Engineer: The target is a Neisseriales thioredoxin, with this sequence: MNPNTVKNRLRAALLAACLVFAAAPASADPALAQARFADLSGRPVGLDAFRGKVAVVNFWATWCAPCRKEMPMFDKVARELKGRGLAMVGVALDTPAEVGPFVKALRIGYPVWIGDAGTMKLMRALGNPAAGLPFTVVLDRDGKVVARLLGEVSEANLRAAVEPRL

The starting nanobody is: QVQLQESGGGLVQAGGSLRLSCAASGSVYSILAAGWYRQAPGKEREFVATITSSGRTRYADSVKGRFTISRDNAKNTVYLQMNSLKPEDTAVYYCAVYVLLEGRPYISLGYWGQGTQVTVSS

In silico complex, binder last:
């Protein structure tokens, strides 16, 4: 048995697996960097304000039961890790009239922005083809997407995604 | 594992009415939100109406007062009542839903129907 043949097959298999896991991070990065949203007052906002911070971007909606279930935990983690360079933002698939009273009632302290017509297209570009909710994307301090969490997120999984990058 | 079946389209004279239906089948536990969108030839798909699980509705300005979205939770079905139809309402109408699947309470997923043609003649 030729040991070089085994090494070449193992390297090829590892490269193929790595390429599958790394699918489309470049297309997601430009789309997210160019994305514009509105704050609750209708003013334009974007993710450039988070440069230099580890950013958690959470896509949600007021009618989405699993989204609502995780939000108090997101608020807790955002408060605890702000001093270590974590920034948290929610992007709602709703109108300001629906969102404003809702985040006030839940006492959510991190900023919540309003998505526009292209927000579902953005989620698909980020590797979420069904535009499923909730959807959480973690950016490192350079704005690179380092985690994509589809569905309700536990506190342990959120911390595992953000803390190593702080 | 969710299929959407739209029905109720067809040809109608201006001023007439149609009722569209969208039935969701498969492993659907509940519909959290639903909507109707339409696409005229040569145009992009546009928003028409939405309804949430709490019953909150929204409408495009072009259809307010003429169209009514509703839902029947027992049948997992969403409806669009279209009154006072105009030639400008001619389009393929698509149903879209966000659902929770049976056994998967942690995520809502979006599905689109295949579309139903509505043609309004003058």
């Amino acid at each position: 048995m030729n040991p070089n043949t085994v090494k070449n097959r193992l390297r090829a298999a590892l490269l193929a697996a790595c390429l599958v896991f790394a699918a489309a991070p470049a297309s997601a990065d430009p789309a997210l960097a160019q994305a514009r949203f509105a704050d609750l007052s209708g003013r334009p906002v974007g993710l450039d304000a988070f440069r230099g911070k580890v950013a958690v971007v959470n896509f949600w909606a007021t009618w989405c039961a699993p989204c609502r279930k995780e939000m108090p935990m997101f608020d807790k983690v955002a408060r605890e890790l702000k001093g270590r360079g974590l920034a948290m933002v929610g992007v709602a698939l709703d109108t300001p009239a629906e969102v404003g009273p809702f985040v006030k009632a839940l006492r959510i302290g991190y900023p919540v922005w309003i998505g526009d017509a292209g927000t579902m297209k953005l989620m698909r570009a980020l590797g979420n083809p069904a535009a499923g909710l909730p959807f959480t994307v973690v950016l490192d301090r350079d704005g690179k997407v380092v985690a994509r969490l589809l569905g309700e997120v536990s506190e342990a999984n959120l911390r595992a995604a953000v803390e190593p990058r702080l | 594992q969710v299929q959407l079946q739209e029905s109720g389209g067809g040809l109608v004279q201006a001023g007439g009415s149609l009722r569209l239906s969208c039935a969701a089948s498969g492993s659907v536990y509940s519909i959290l939100a639903a909507g109707w969108y339409r696409q005229a030839p040569g145009k992009e798909r546009e928003f028409v109406a939405t309804i949430t699980s709490s019953g909150r509705t929204r409408y495009a300005d072009s259809v307010k007062g003429r169209f009514t979205i509703s839902r029947d939770n027992a049948k997992n079905t969403v409806y669009l009542q279209m009154n006072s139809l105009k030639p400008e309402d001619t389009a393929v109408y698509y149903c879209a839903v966000y659902v929770l699947l049976e056994g998967r309470p942690y995520i809502s997923l979006g599905y689109w129907g295949q579309g139903t043609q509505v043609t309004v003649s003058s």

Where is the site?

Analyst: Mostly on target loops, around Trp63, Ala130 to Pro134, and Glu152. Numbering is sequential along each chain, without an antibody scheme. All structures and binding effects here are computed, not measured.

Engineer: Does Pro105Ser/Tyr106Arg in the nanobody's CDR3 improve the fit?

Analyst: No, predicted binding is far worse, with no reliable pose. Pro105 grazes the target's Pro66, and Tyr106 makes a backbone hydrogen bond with its Glu152. Losing proline's rigidity may matter, but either substitution could be responsible. The start remains the baseline.

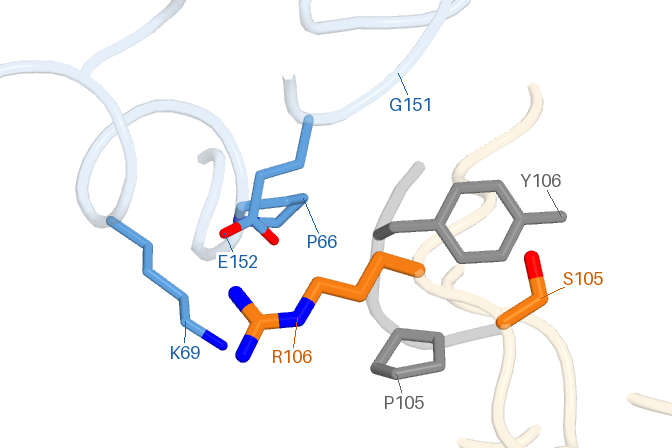
Pro105Ser/Tyr106Arg near target Pro66 and Glu152, with old side chains gray, new ones orange and target residues blue. In every panel, a dashed line is a polar contact in that particular model; a bond that most other predictions lack is treated as absent in the text.

Engineer: True or false: Tyr98Val/Gly110Leu, also in CDR3, weakens binding.

Analyst: True, greatly, and the model finds no credible pose. Tyr98 lies against target Trp63, Met120, Ala131 and Leu133 and hydrogen-bonds to Ala131's backbone, while Gly110 bonds to Ala130's. Valine lacks tyrosine's reach and hydroxyl, a plausible but unisolated cause.

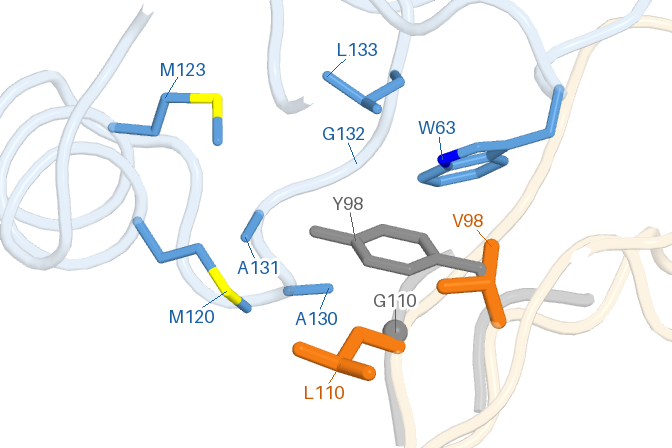
Tyr98Val/Gly110Leu near target Trp63, Met120 and Ala131.

Engineer: Would Tyr98Lys/Ser108Glu make binding worse or better?

Analyst: Far worse, as modelled, with no dependable placement. The binder's Ser108 hydrogen-bonds to the backbone of target Leu133. The pair brings charges to a largely nonpolar patch, where burying them is probably costly.

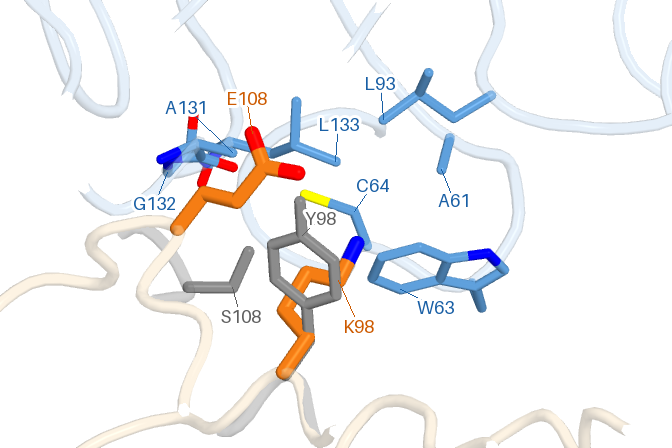
Tyr98Lys/Ser108Glu near target Trp63 and Leu133.

Engineer: With Ala33Met/Leu109Asn, is binding tightened or loosened?

Analyst: Greatly loosened, the prediction says, leaving the pose uncertain. Ala33 in CDR1 rests on the target's Trp63, and Leu109 in CDR3 only brushes its Ala130 and Gly132. Those contacts don't reveal which substitution hurts.

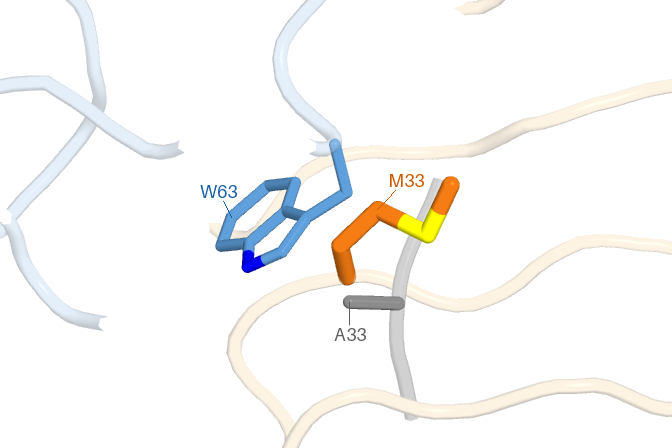
Ala33Met beside target Trp63.

Engineer: How does Tyr106Leu affect recognition?

Analyst: Predicted recognition suffers badly, and no clear pose emerges. Leucine could in principle keep the backbone bond to target Glu152, so the contacts don't explain this.

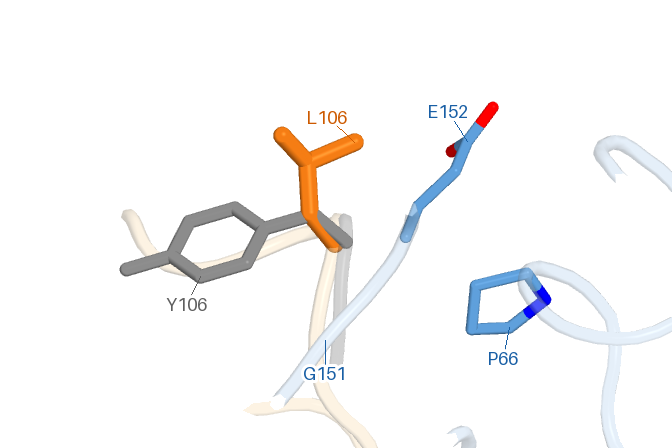
Tyr106Leu near target Pro66, Gly151 and Glu152.

Engineer: Is Ala33Lys/Tyr106Ser a downgrade?

Analyst: No, a predicted upgrade, and the new baseline. Lys33 sits on the target's Trp63 as alanine did, and Ser106 keeps the backbone bond to its Glu152. Lysine's long carbon chain may cover the indole ring better, though this pair can't assign credit.

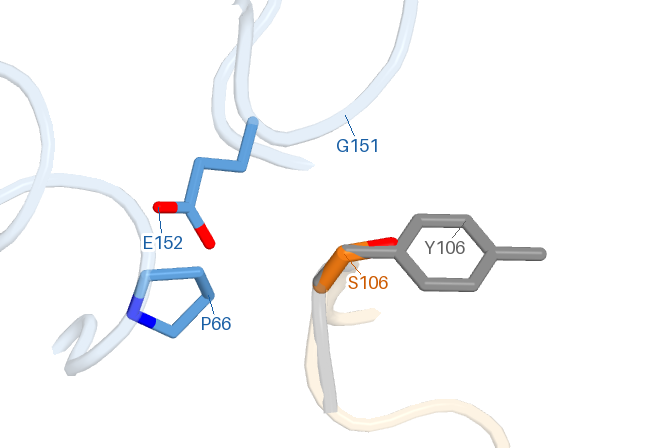
Tyr106Ser near target Pro66, Gly151 and Glu152.

Engineer: Does Leu32Glu in CDR1 improve complementarity?

Analyst: No, computed binding falls sharply, with no trustworthy pose. Leu32 gives the target's Trp63 a hydrophobic partner, which a carboxylate may replace poorly in this baseline.

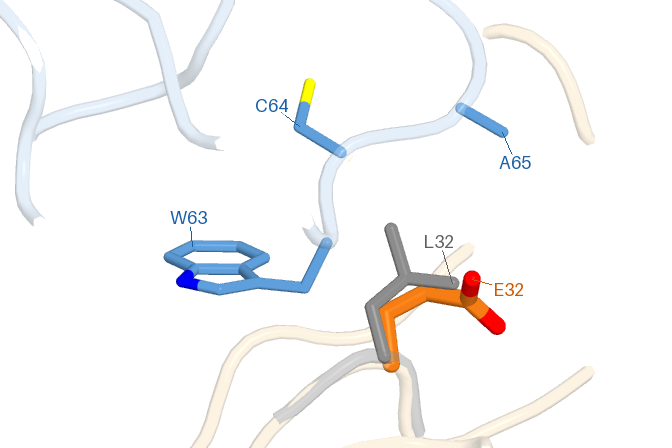
Leu32Glu near target Trp63, Cys64 and Ala65.

Engineer: True or false: Lys33Ser binds less well than the baseline.

Analyst: True, much less well by prediction, and its placement is unresolved. A short, polar serine probably offers target Trp63 too little nonpolar surface.

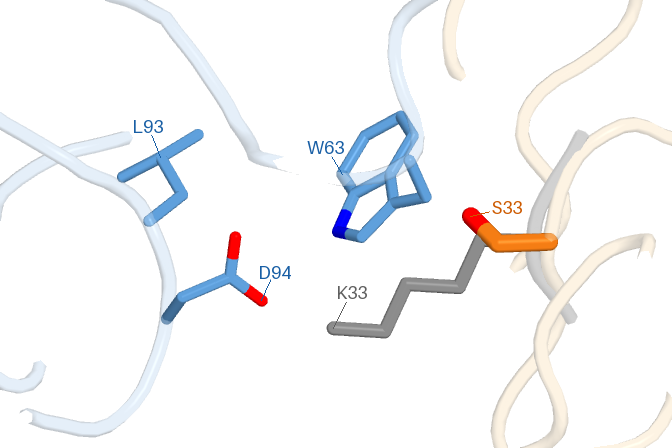
Lys33Ser near target Trp63, Leu93 and Asp94.

Engineer: Would Leu32Thr be worse or better?

Analyst: Much worse in the model. The shorter threonine hardly reaches the target's Trp63, and the pose shifts. The binder's Arg56 loses a hydrogen bond to target Thr62, Arg58 leaves target Thr95, and Ser108 loses one bond to target Leu133's backbone.

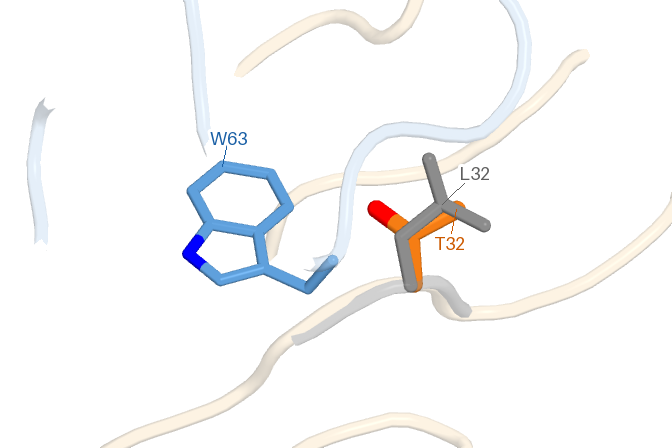
Leu32Thr beside target Trp63.

Engineer: Does Lys33Met/Ser106Tyr tighten or loosen binding?

Analyst: Seemingly neither, as computed, so the baseline stays. The contacts with target Trp63 and Glu152 persist, although the binder's Arg56 loses its bond to Thr62. This variant is simply the start plus Met33, which suggests that a larger residue at 33 explains the earlier gain, and that Asn109 was the trouble in Ala33Met/Leu109Asn.

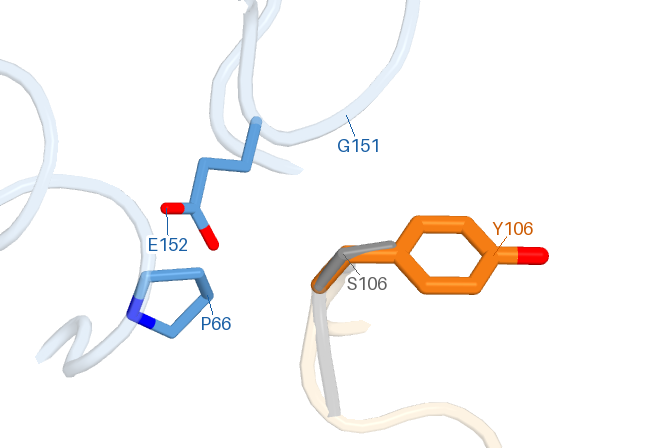
Ser106Tyr near target Pro66, Gly151 and Glu152.

Engineer: What does Lys33Ile do to recognition?

Analyst: Predicted recognition is essentially the same, and Lys33 stays. Isoleucine still meets the target's Trp63, while Thr52 in CDR2 loses touch with it. Nonpolar bulk seems to count for more than charge at 33.

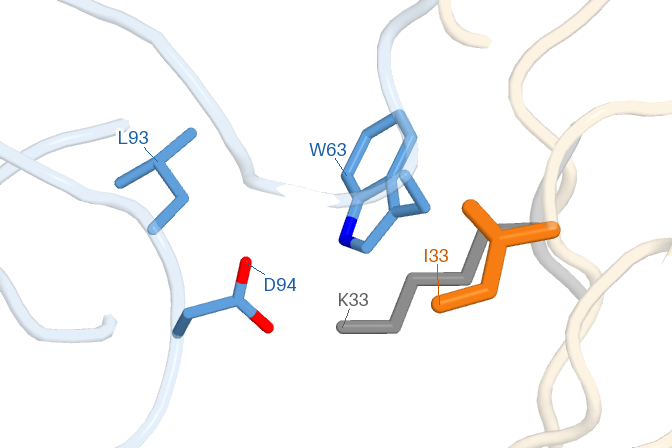
Lys33Ile near target Trp63, Leu93 and Asp94.

Engineer: Should Gly110Leu count as a downgrade?

Analyst: No, it is a computed upgrade and becomes the baseline. The backbone bond to target Ala130 remains, and leucine adds packing against Met120 and Ala131, nonpolar surface that glycine cannot cover. That points to Val98 as the likely problem in Tyr98Val/Gly110Leu.

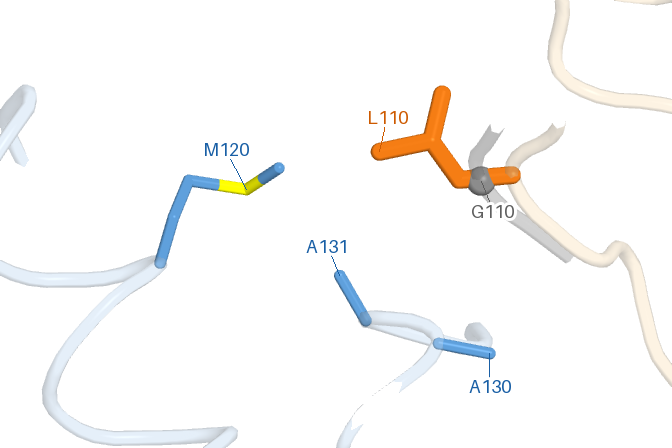
Gly110Leu against target Met120, Ala130 and Ala131.

Engineer: Does Ser106His/Leu110Lys improve the fit?

Analyst: No, expected binding is far worse, with no convincing pose. Lysine brings a charge to where leucine meets target Met120 and Ala131, but histidine might also disturb the backbone pairing with Glu152.

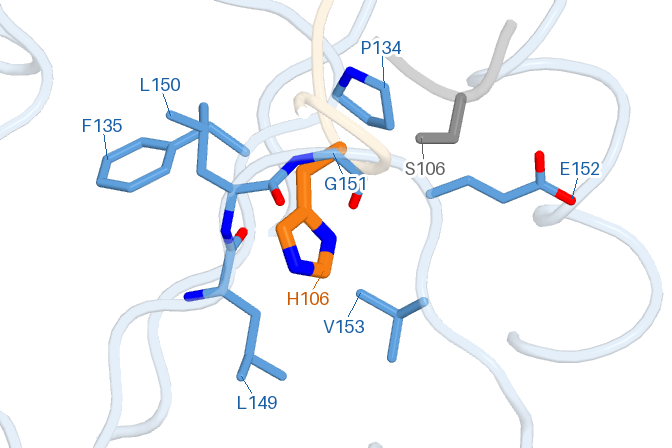
Ser106His near target Leu150, Gly151 and Glu152.

Engineer: True or false: Thr52Gln/Tyr98Leu weakens binding.

Analyst: True, severely, and the model cannot settle on a pose. Both original residues touch the target's Trp63, and leucine cannot make tyrosine's hydrogen bond to Ala131. Every Tyr98 replacement fares badly, though always alongside another substitution.

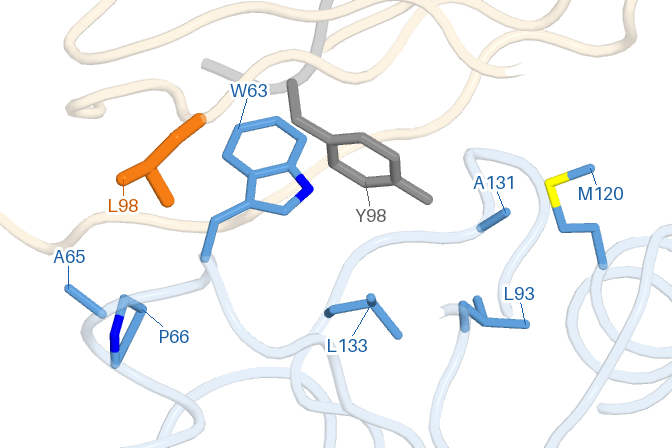
Tyr98Leu near target Trp63, Ala131 and Leu133.

Engineer: Would Leu32Glu/Ile107Val be worse or better?

Analyst: Better, as predicted, making it the baseline. Glu32 lies against target Trp63 and Cys64 and hydrogen-bonds to Ala65's backbone, where an amide can satisfy a carboxylate. Val107 keeps isoleucine's packing on target Leu150 and Gly151, while the binder's Ser108 gives up one bond to Leu133. Glu32 did badly before, so its value apparently depends on Val107, Leu110 or both; the contacts don't say why.

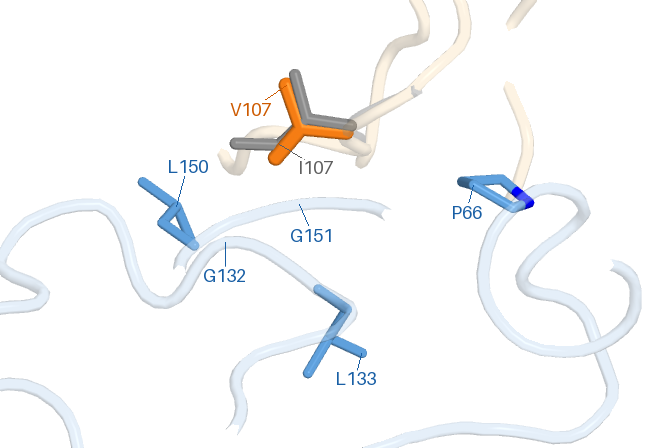
Ile107Val near target Leu133, Leu150 and Gly151.

Engineer: With Ser106Thr, is binding tightened or loosened?

Analyst: Neither, judging by the prediction, so Ser106 stays. Threonine keeps the backbone bond to target Glu152 and adds packing against it, without evident benefit.

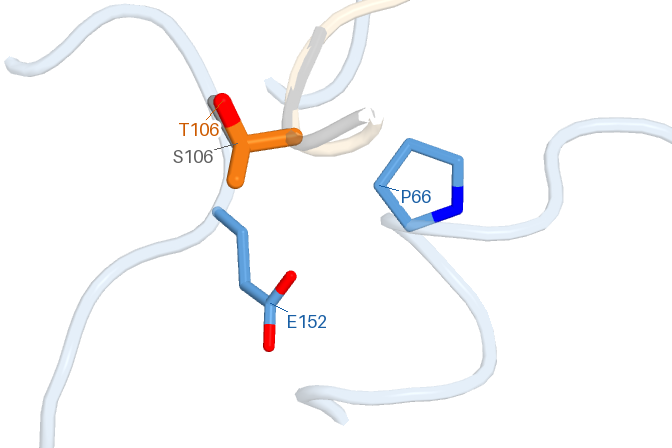
Ser106Thr near target Pro66 and Glu152.

Engineer: Which design is best overall?

Analyst: The one carrying Leu32Glu/Ala33Lys/Tyr106Ser/Ile107Val/Gly110Leu. Its modelled interface is confident, and it is predicted to bind far better than the start.

Its sequence is: QVQLQESGGGLVQAGGSLRLSCAASGSVYSIEKAGWYRQAPGKEREFVATITSSGRTRYADSVKGRFTISRDNAKNTVYLQMNSLKPEDTAVYYCAVYVLLEGRPSVSLLYWGQGTQVTVSS

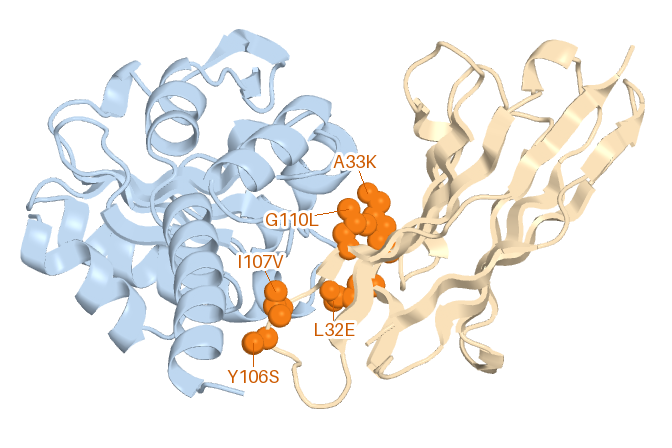
The final complex, with the target pale blue, the binder pale orange and side chains that differ from the start as orange spheres.

Engineer: What does this target want from a binder?

Analyst: The predictions favor surrounding its Trp63 with binder positions 32, 33, 52 and 98. That means keeping Tyr98, with its bond to Ala131, and placing lysine, methionine or isoleucine at 33. Position 32 takes leucine, or glutamate in the company of Val107 and Leu110.

They also favor backbone hydrogen bonds from binder 106, 108 and 110 to target Glu152, Leu133 and Ala130. Serine, threonine or tyrosine suits 106, and valine or isoleucine suits 107. Leucine is preferred to glycine at 110, although its side-chain packing is not evident in the final model. Elsewhere, the binder's Arg56 forms a salt bridge with target Glu98, Arg58 rests on Thr95, and Leu100 on Pro66.

The predictions disfavor threonine at 32, serine at 33 and leucine at 106. On paired evidence only, they also argue against replacing Tyr98 or Leu109, or putting charges at 108 and 110.